Minibinder design against an archaeal E2F/DP family winged-helix DNA-binding domain-containing protein

Target sequence: MPNLEEITRKTIKLLKTSGEALTAEEIASKLNVKKRRVYDVLAVLSATNLIQIRKRGRKQVARWVGLEETSKGLTVEGRGVRIKAEIIGKVVTYPNEVVIFFKGEKATVSPLS

Starting binder: MTKKELEKIMKDLEKKVKKAKNYEEYEEILIELITLRADMSKEQYKKLLKAVFKAFKKDKHFDKLILKKIKKAFERLVSQ

Computed backbone of the complex, before any changes:
Amino acid sequence: MPNLEEITRKTIKLLKTSGEALTAEEIASKLNVKKRRVYDVLAVLSATNLIQIRKRGRKQVARWVGLEETSKGLTVEGRGVRIKAEIIGKVVTYPNEVVIFFKGEKATVSPLS
Amino acid sequence: MTKKELEKIMKDLEKKVKKAKNYEEYEEILIELITLRADMSKEQYKKLLKAVFKAFKKDKHFDKLILKKIKKAFERLVSQ
């Protein structure tokens, strides 16, 4: 009886407030909905990178990560970083952030000593 | 849903993308997209996604790889 929007928003709220990763069964029990519906919601949230799925024993658990955590890169100690790529494209600088776009498949990041 | 209602939703979401300044605001837009799938036909949803992701492509704050993954996820939603 709850529609997809209601289940989705309740799942997100539960994961954000839980403080720990939860199984689909735990989520279904707490929201009083069928486990199948929870799996559908988790699949979409995982595919959109809003949650992280990992194993806890034989079961899969879900944890809220959000876009902020998904966008986090490496933590580098020191005065700077060296970035190597085939071609560095656009670089956009903000007061507390630099966004660097690469052509090609990968870049490496290393600290400057 | 009606054509007029769809156009209003599209404009509202495009405006939200343009105004978004942090990841929490982007997350709310994505959650709204997820929940709207049930409210319209497959064809209407394709049109909505096209408009919203066009707006996301213009936004300089989104990581390109993350946006690509998210777009693929929503394309799968259309296929269902």

All structures and binding outcomes described here were predicted by computation, and none was measured in an assay.

1. The first mutant combined E27->F, I31->M and K64->Y in the binder, and predicted binding was reduced relative to the starting design. Binder E27, on helix 2, had lain against target L50, G66 and L67 and hydrogen-bonded to the L67 backbone, while I31 rested on target R9 and I12. Binder K64 had no stable partner. The mutant could not be placed reliably on the target. Phenylalanine cannot make a side-chain hydrogen bond, which offers a possible reason, though the other swaps may have contributed.

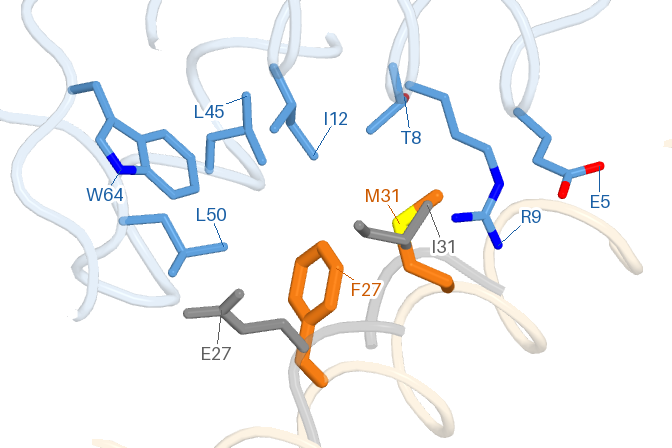
Binder swaps E27->F and I31->M near target R9, I12, L50 and W64, with old side chains gray, new ones orange and target residues blue. These views use one predicted model apiece and draw its polar contacts as dashes; the description keeps to bonds found in a majority of the models.

2. With Y26->N, E28->R and L30->I, the modelled interface deteriorated. Binder L30 had leaned on target L67, which Y26 only grazed, and binder E28 had formed a salt bridge with target R9. No dependable binding mode emerged. Setting an arginine opposite an arginine may have turned attraction into repulsion, but the cover over target L67 changed too.

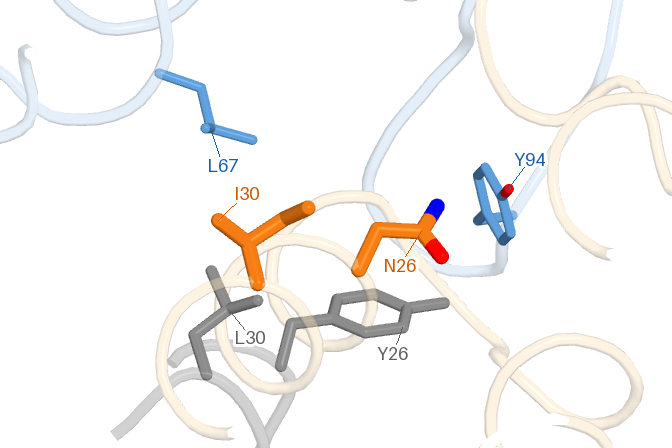
Binder swaps L30->I and Y26->N beside target L67 and Y94.

3. Predicted affinity fell sharply for Y23->L, I31->L and F62->Y. Binder Y23 had spanned target L67, E68 and S71, and F62 had reached L67 from a loop. These swaps look mild, yet the mutant's position on the target was uncertain. A smaller side chain at 23, altered branching at 31 and an added hydroxyl at 62 could each have disturbed a close fit.

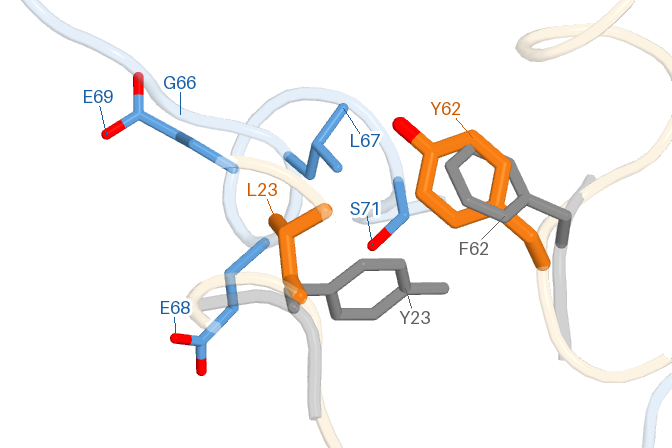
Binder swaps Y23->L and F62->Y, laid onto the earlier pose, near target L67, E68 and S71.

4. The swaps Y23->Q, E27->D and A73->S had a strongly negative predicted effect, and no convincing complex formed. Aspartate keeps the charge of binder E27 but is a carbon shorter, so it may not have reached the target L67 backbone. The mutant also gave up the ring at 23 and put a hydroxyl where binder A73, on helix 4, had met target A47.

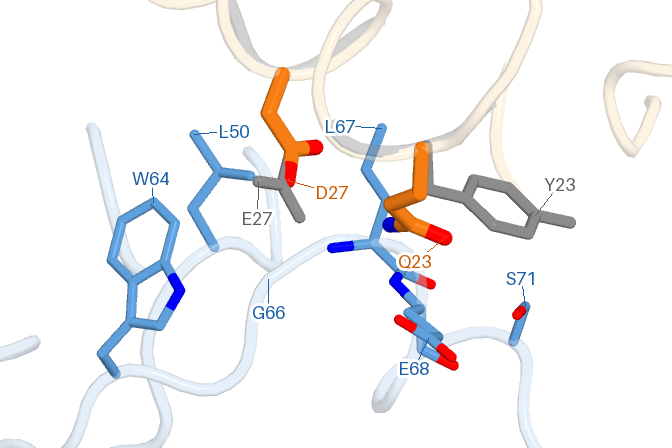
Binder swaps Y23->Q and E27->D, laid onto the earlier pose, near target W64, L67, E68 and S71.

5. Next came E27->G, E28->V and K69->Q, which greatly reduced predicted binding. Binder K69 had only brushed target A47 and N49, so the likelier cause was the removal of both glutamates, the partners of the target L67 backbone and R9. Glycine and valine also favor helices less than glutamate does. Without a trustworthy pose, these explanations could not be separated.

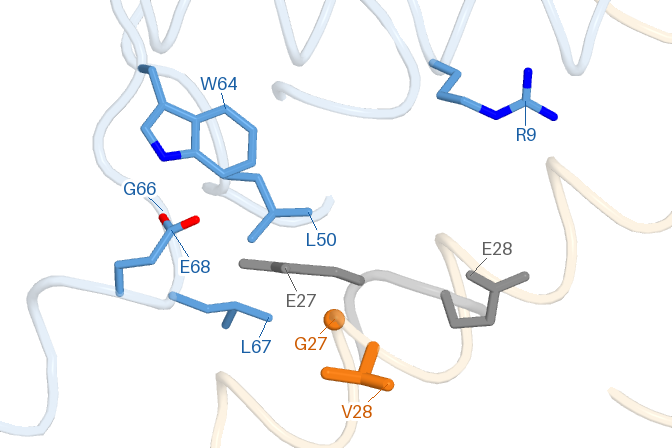
Binder swaps E27->G and E28->V near target R9, L50 and L67.

6. The modelled interface deteriorated badly with E28->R, L30->E and I34->Y, and the mutant found no settled position. Besides again facing target R9 with a positive charge, it placed a carboxylate where binder L30 had touched the nonpolar target L67. Binder I34 had sat against target V44, where tyrosine may have been too bulky.

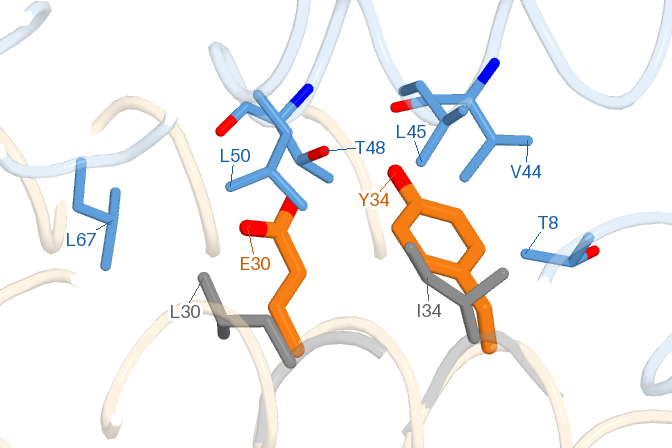
Binder swaps I34->Y and L30->E, laid onto the earlier pose, near target V44, T48, L50 and L67.

7. On its own, E27->T lowered predicted affinity. This swap was enough to leave the binding mode unresolved, which tied the loss directly to binder position 27. Threonine is short, uncharged and branched near the backbone, and presumably could reproduce neither the glutamate's hydrogen bond to target L67 nor its fit against L50 and G66.

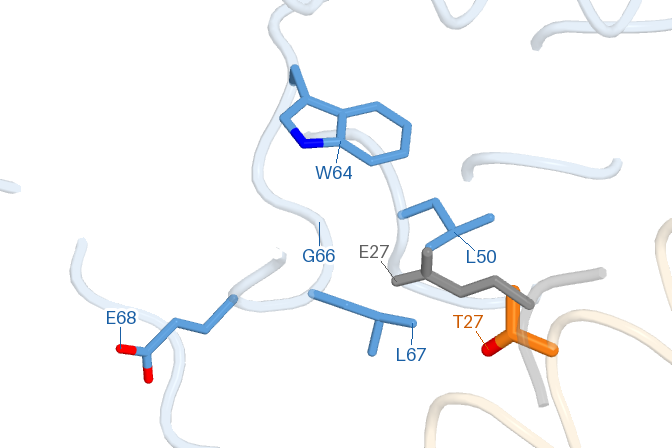
Binder swap E27->T near target L50, G66 and L67.

8. For E27->Q, E32->K and I70->R, the predicted effect was negative, again with no reliable placement. Glutamine preserves the length of binder E27 without its charge. Meanwhile, binder E32, which had skimmed target R9, became positive, and a long charged side chain replaced I70 against target T48. The result therefore did not show whether glutamine alone would serve. The starting design remained the current lead.

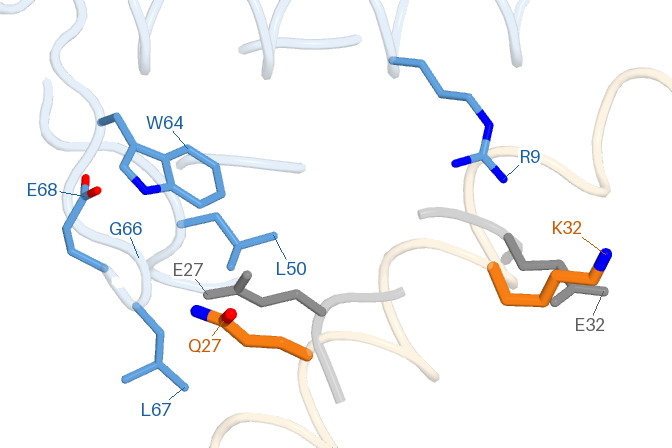
Binder swaps E27->Q and E32->K near target R9, W64 and L67.

9. A mutant carrying T35->I, K68->Y and A73->G improved predicted binding and became the current lead. Binder I35 kept the threonine's contacts with target E5 and T8 and added R9, plausibly because its larger nonpolar surface suited the carbon portions of those side chains. Binder Y68 found target Y94, where lysine had had no steady partner. Binder G73 only grazed target A47, T48 and N49, but the backbone of K69 now hydrogen-bonded to target N49, and L77 gained target T48. Losing the methyl at 73 may have let helix 4 settle closer, although no swap was tested alone.

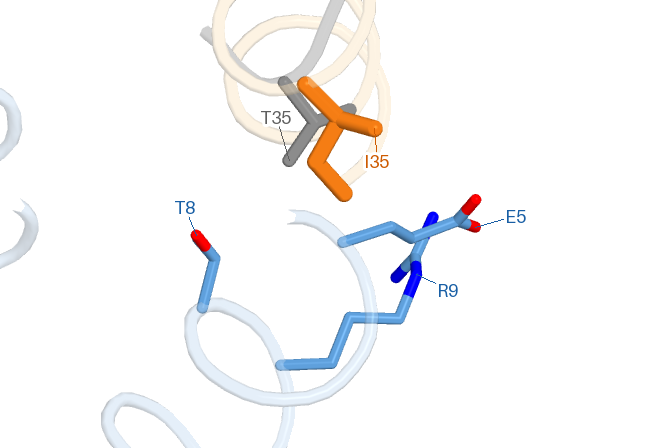
Binder swap T35->I, with the old binder laid onto the new pose, beside target E5, T8 and R9.

10. Predicted binding was essentially unchanged by L65->M. Binder L65 had touched target N96, whereas methionine made no lasting contact, and binder L77 lost its contact with target T48. Neither contact seemed essential here, and the swap was not kept.

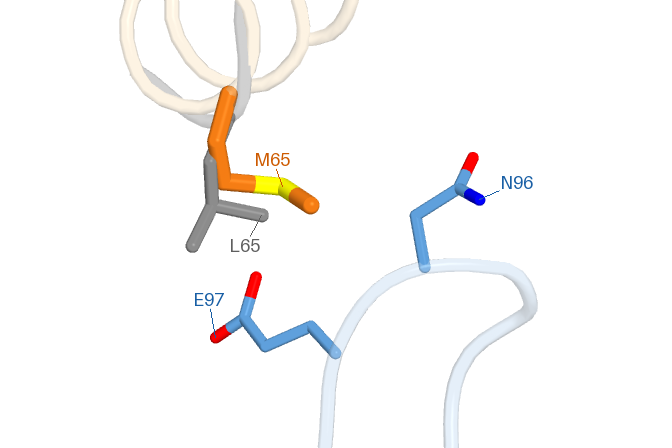
Binder swap L65->M near target N96 and E97.

11. The predicted effect of Y23->H was about neutral. Histidine stayed on target L67 and hydrogen-bonded to E68, in place of the tyrosine's broader packing on L67, E68 and S71. The new polar contact may have offset the smaller surface, suggesting that another ring can work here. The current lead retained Y23.

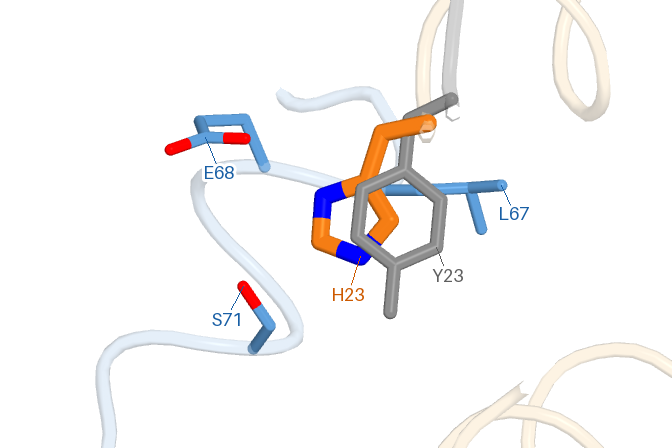
Binder swap Y23->H beside target L67, E68 and S71.

12. Together, E27->M, I34->T and I35->H made predicted affinity fall steeply and left the pose in doubt. In the current lead, binder E27 lay on target W64, G66 and L67 and still bonded to the L67 backbone, an interaction methionine is poorly equipped to make. The other swaps put more polar groups where binder I34 had met target V44 and T48, and where I35 had met E5, T8 and R9. Any of these changes could have mattered.

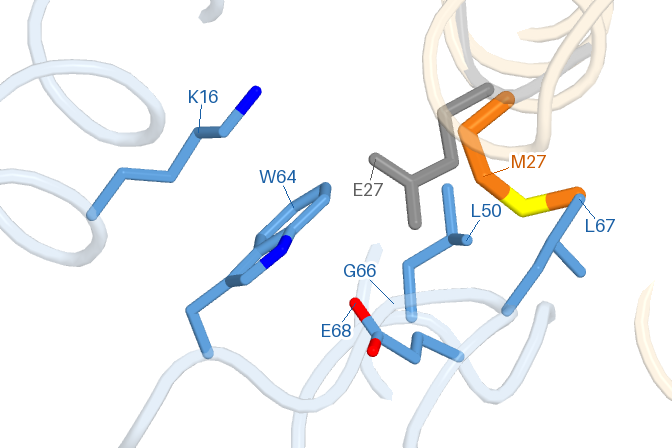
Binder swap E27->M, laid onto the earlier pose, near target K16, W64, G66 and L67.

13. With L65->F, K72->R and F74->Y, predicted binding stayed about the same. Binder Y74 rested on target T48 just as phenylalanine had, so there appeared to be room for a hydroxyl. Binder F65 lost the contact with target N96, and position 72 had no steady partner before or after. None of these swaps was carried forward.

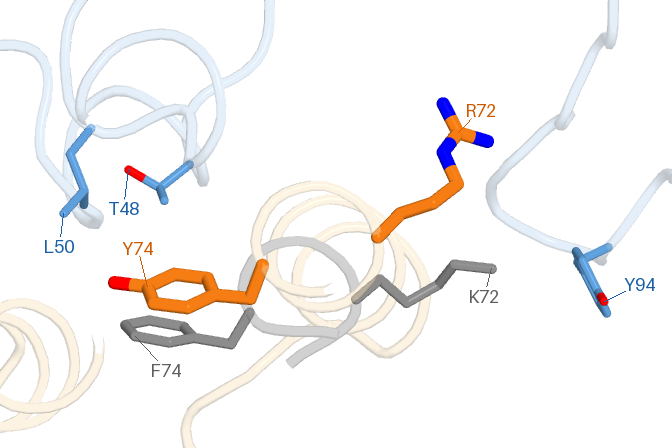
Binder swaps F74->Y and K72->R near target T48, L50 and Y94.

14. Y68->I left predicted affinity roughly level. Isoleucine lost the tyrosine's contact with target Y94 and found no replacement. That aromatic pairing thus appeared dispensable, hinting that the gain in mutant 9 owed more to binder positions 35 or 73.

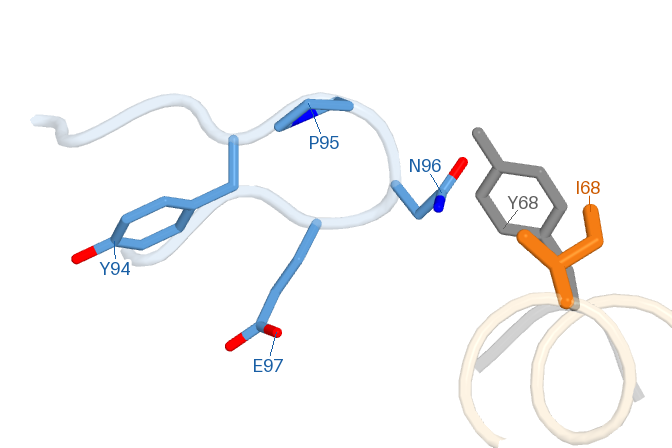
Binder swap Y68->I near target Y94, P95, N96 and E97.

15. Y68->F also left predicted binding about unchanged. The ring now lay against target F101 instead of Y94. Changing partners at so little cost suggested that binder position 68 had no particular site to fill, and the current lead kept its tyrosine.

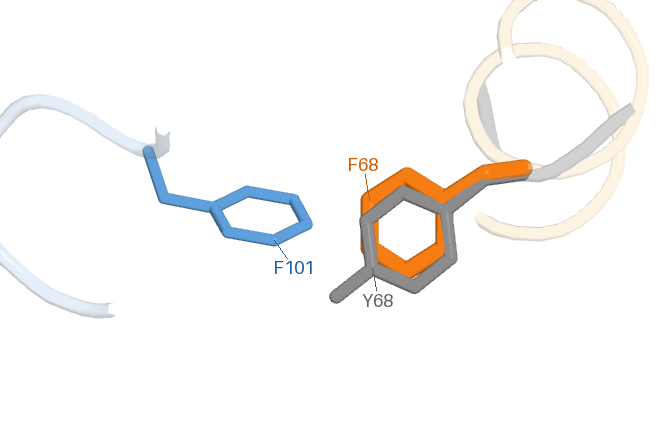
Binder swap Y68->F, with the old binder laid onto the new pose, beside target F101.

16. The modelled interface improved with E5->R, A38->F and I70->F, making this mutant the current lead. Binder A38 had scarcely reached target L4, whereas F38 covered L4, E5 and T8. Binder I70, by then resting on target L67, gave way to a ring touching N49, L50, L67 and T70. Binder position 5, on helix 1, had no stable contact either way, so the rings probably helped by burying more surface, in unknown shares. Nearby, binder I31 gained target W64, and I34 traded target V44 for L45. There were apparent costs as well: binder E28 lost its salt bridge to target R9, and binder D39 came close to the like-charged target E5.

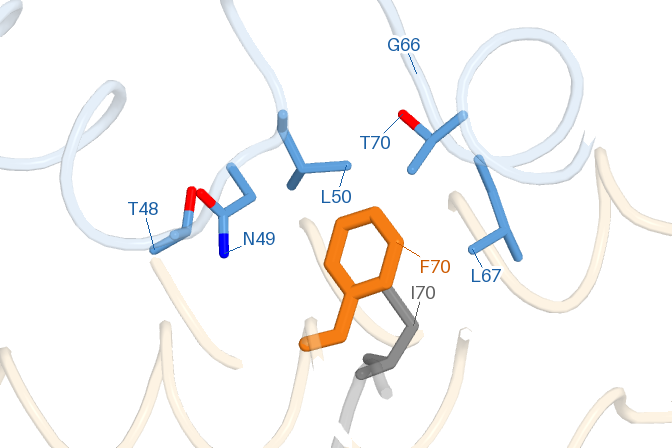
Binder swap I70->F among target N49, L50, L67 and T70.

17. Predicted binding was much reduced by Y23->V, E27->V and F62->M. Binder V27 still touched target W64 and L67, but lacked both the bond to the L67 backbone and the salt bridge that E27 made with target K16 in the current lead. Binder V23 no longer reached target S71, and M62 came away from L67. Contacts also lapsed between binder F38 and target T8, binder R76 and target A47, and binder L77 and target T48. Weakening the hold around target L67 seemed to loosen the whole interface.

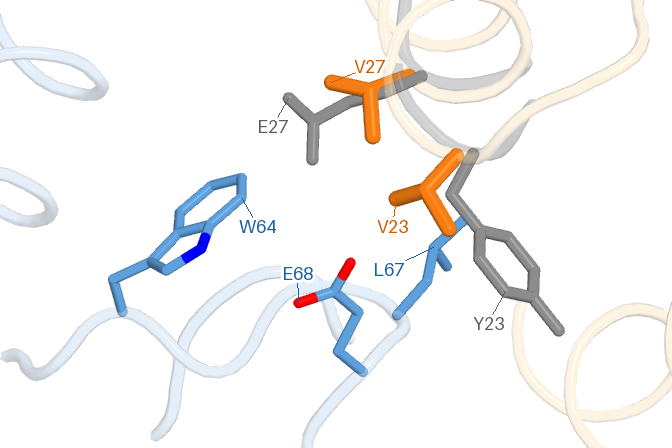
Binder swaps E27->V and Y23->V, with the old binder laid onto the new pose, near target W64, L67 and E68.

18. The single swap I34->A raised predicted affinity substantially, and the mutant became the current lead. Binder I34 had pressed on target L45 and T48, while alanine only brushed V44, L45, T48 and L50. The gains lay elsewhere: binder F38 picked up target V41 and V44, and E28 recovered its salt bridge with target R9. These apparently outweighed the contacts that binder Y23, E27 and L30 lost with target E68, G66 and L50, respectively. Isoleucine may have acted as a wedge, with alanine letting helix 2 seat better and keeping it nonpolar.

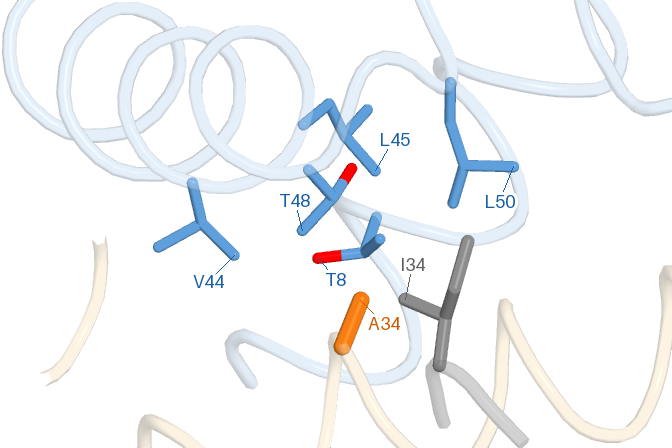
Binder swap I34->A near target V44, L45, T48 and L50.

19. With E28->D, K69->R and G73->K, the modelled interface deteriorated. The shorter binder D28 no longer paired with target R9, and R69 barely reached target N49, losing the backbone hydrogen bond and the packing on T70. Binder K73 did hydrogen-bond to target N49 and the S46 backbone, and leaned on A47. Binder Y23, E27 and L30 also picked up target E68, L50 and T48, respectively. However, Y23 lost target S71, and E27 lost target W64 and the salt bridge to K16. The new contacts apparently did not repay the disruption of established ones.

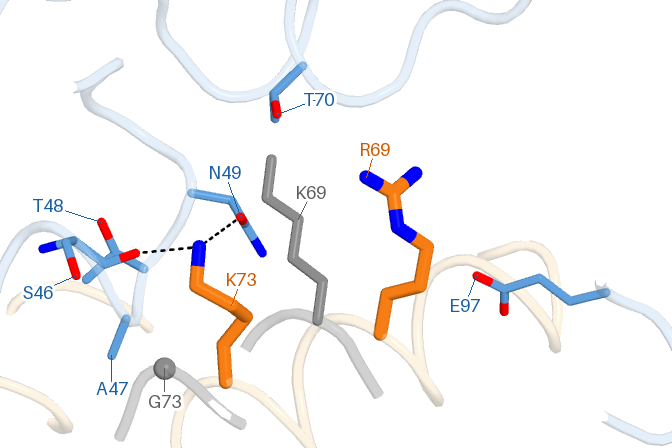
Binder swaps G73->K and K69->R near target S46, A47, N49 and T70.

The best design overall was mutant 18, carrying E5->R, I34->A, T35->I, A38->F, K68->Y, I70->F and A73->G. Its predicted binding was far better than that of the starting design, and its interface was modelled with confidence.

Final binder: MTKKRLEKIMKDLEKKVKKAKNYEEYEEILIELAILRFDMSKEQYKKLLKAVFKAFKKDKHFDKLILYKFKKGFERLVSQ

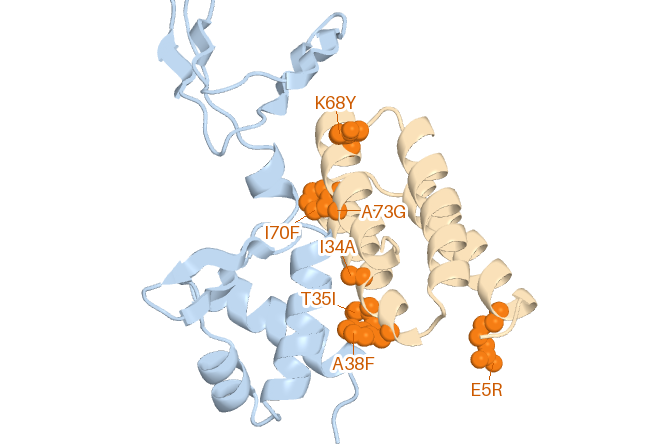
The final complex, with the target pale blue, the binder pale orange and side chains that differ from the start as orange spheres.

The predictions favor a binder that surrounds target L67 with aromatic and nonpolar side chains, here Y23, Y26, L30, F62 and F70, with histidine tolerated at 23. Beside them, they favor glutamate at binder 27, able to bond to the target L67 backbone and pair with K16. Every mutant that replaced it had reduced predicted binding, although only threonine was tested alone. Glutamate also appears preferable at 28, opposite target R9.

Further along helix 2, the models favor isoleucines at 31 and 35, facing target I12 and W64 and target E5, T8 and R9, respectively. They most clearly favor a small alanine at 34, alongside a large F38 that reaches target L4, D40, V41 and V44. On helix 4, the preferred arrangement has I66 on target T70 and S71, an aromatic ring at 74 and leucine at 77 on target T48, and K69 and R76 engaging target N49, with glycine at 73. Binder positions 65, 68 and 72 appear permissive. The predictions argue against bulk at 34, shortening or neutralizing the glutamates at 27 and 28, a positive charge facing target R9, and thinning the nonpolar cover over target L67.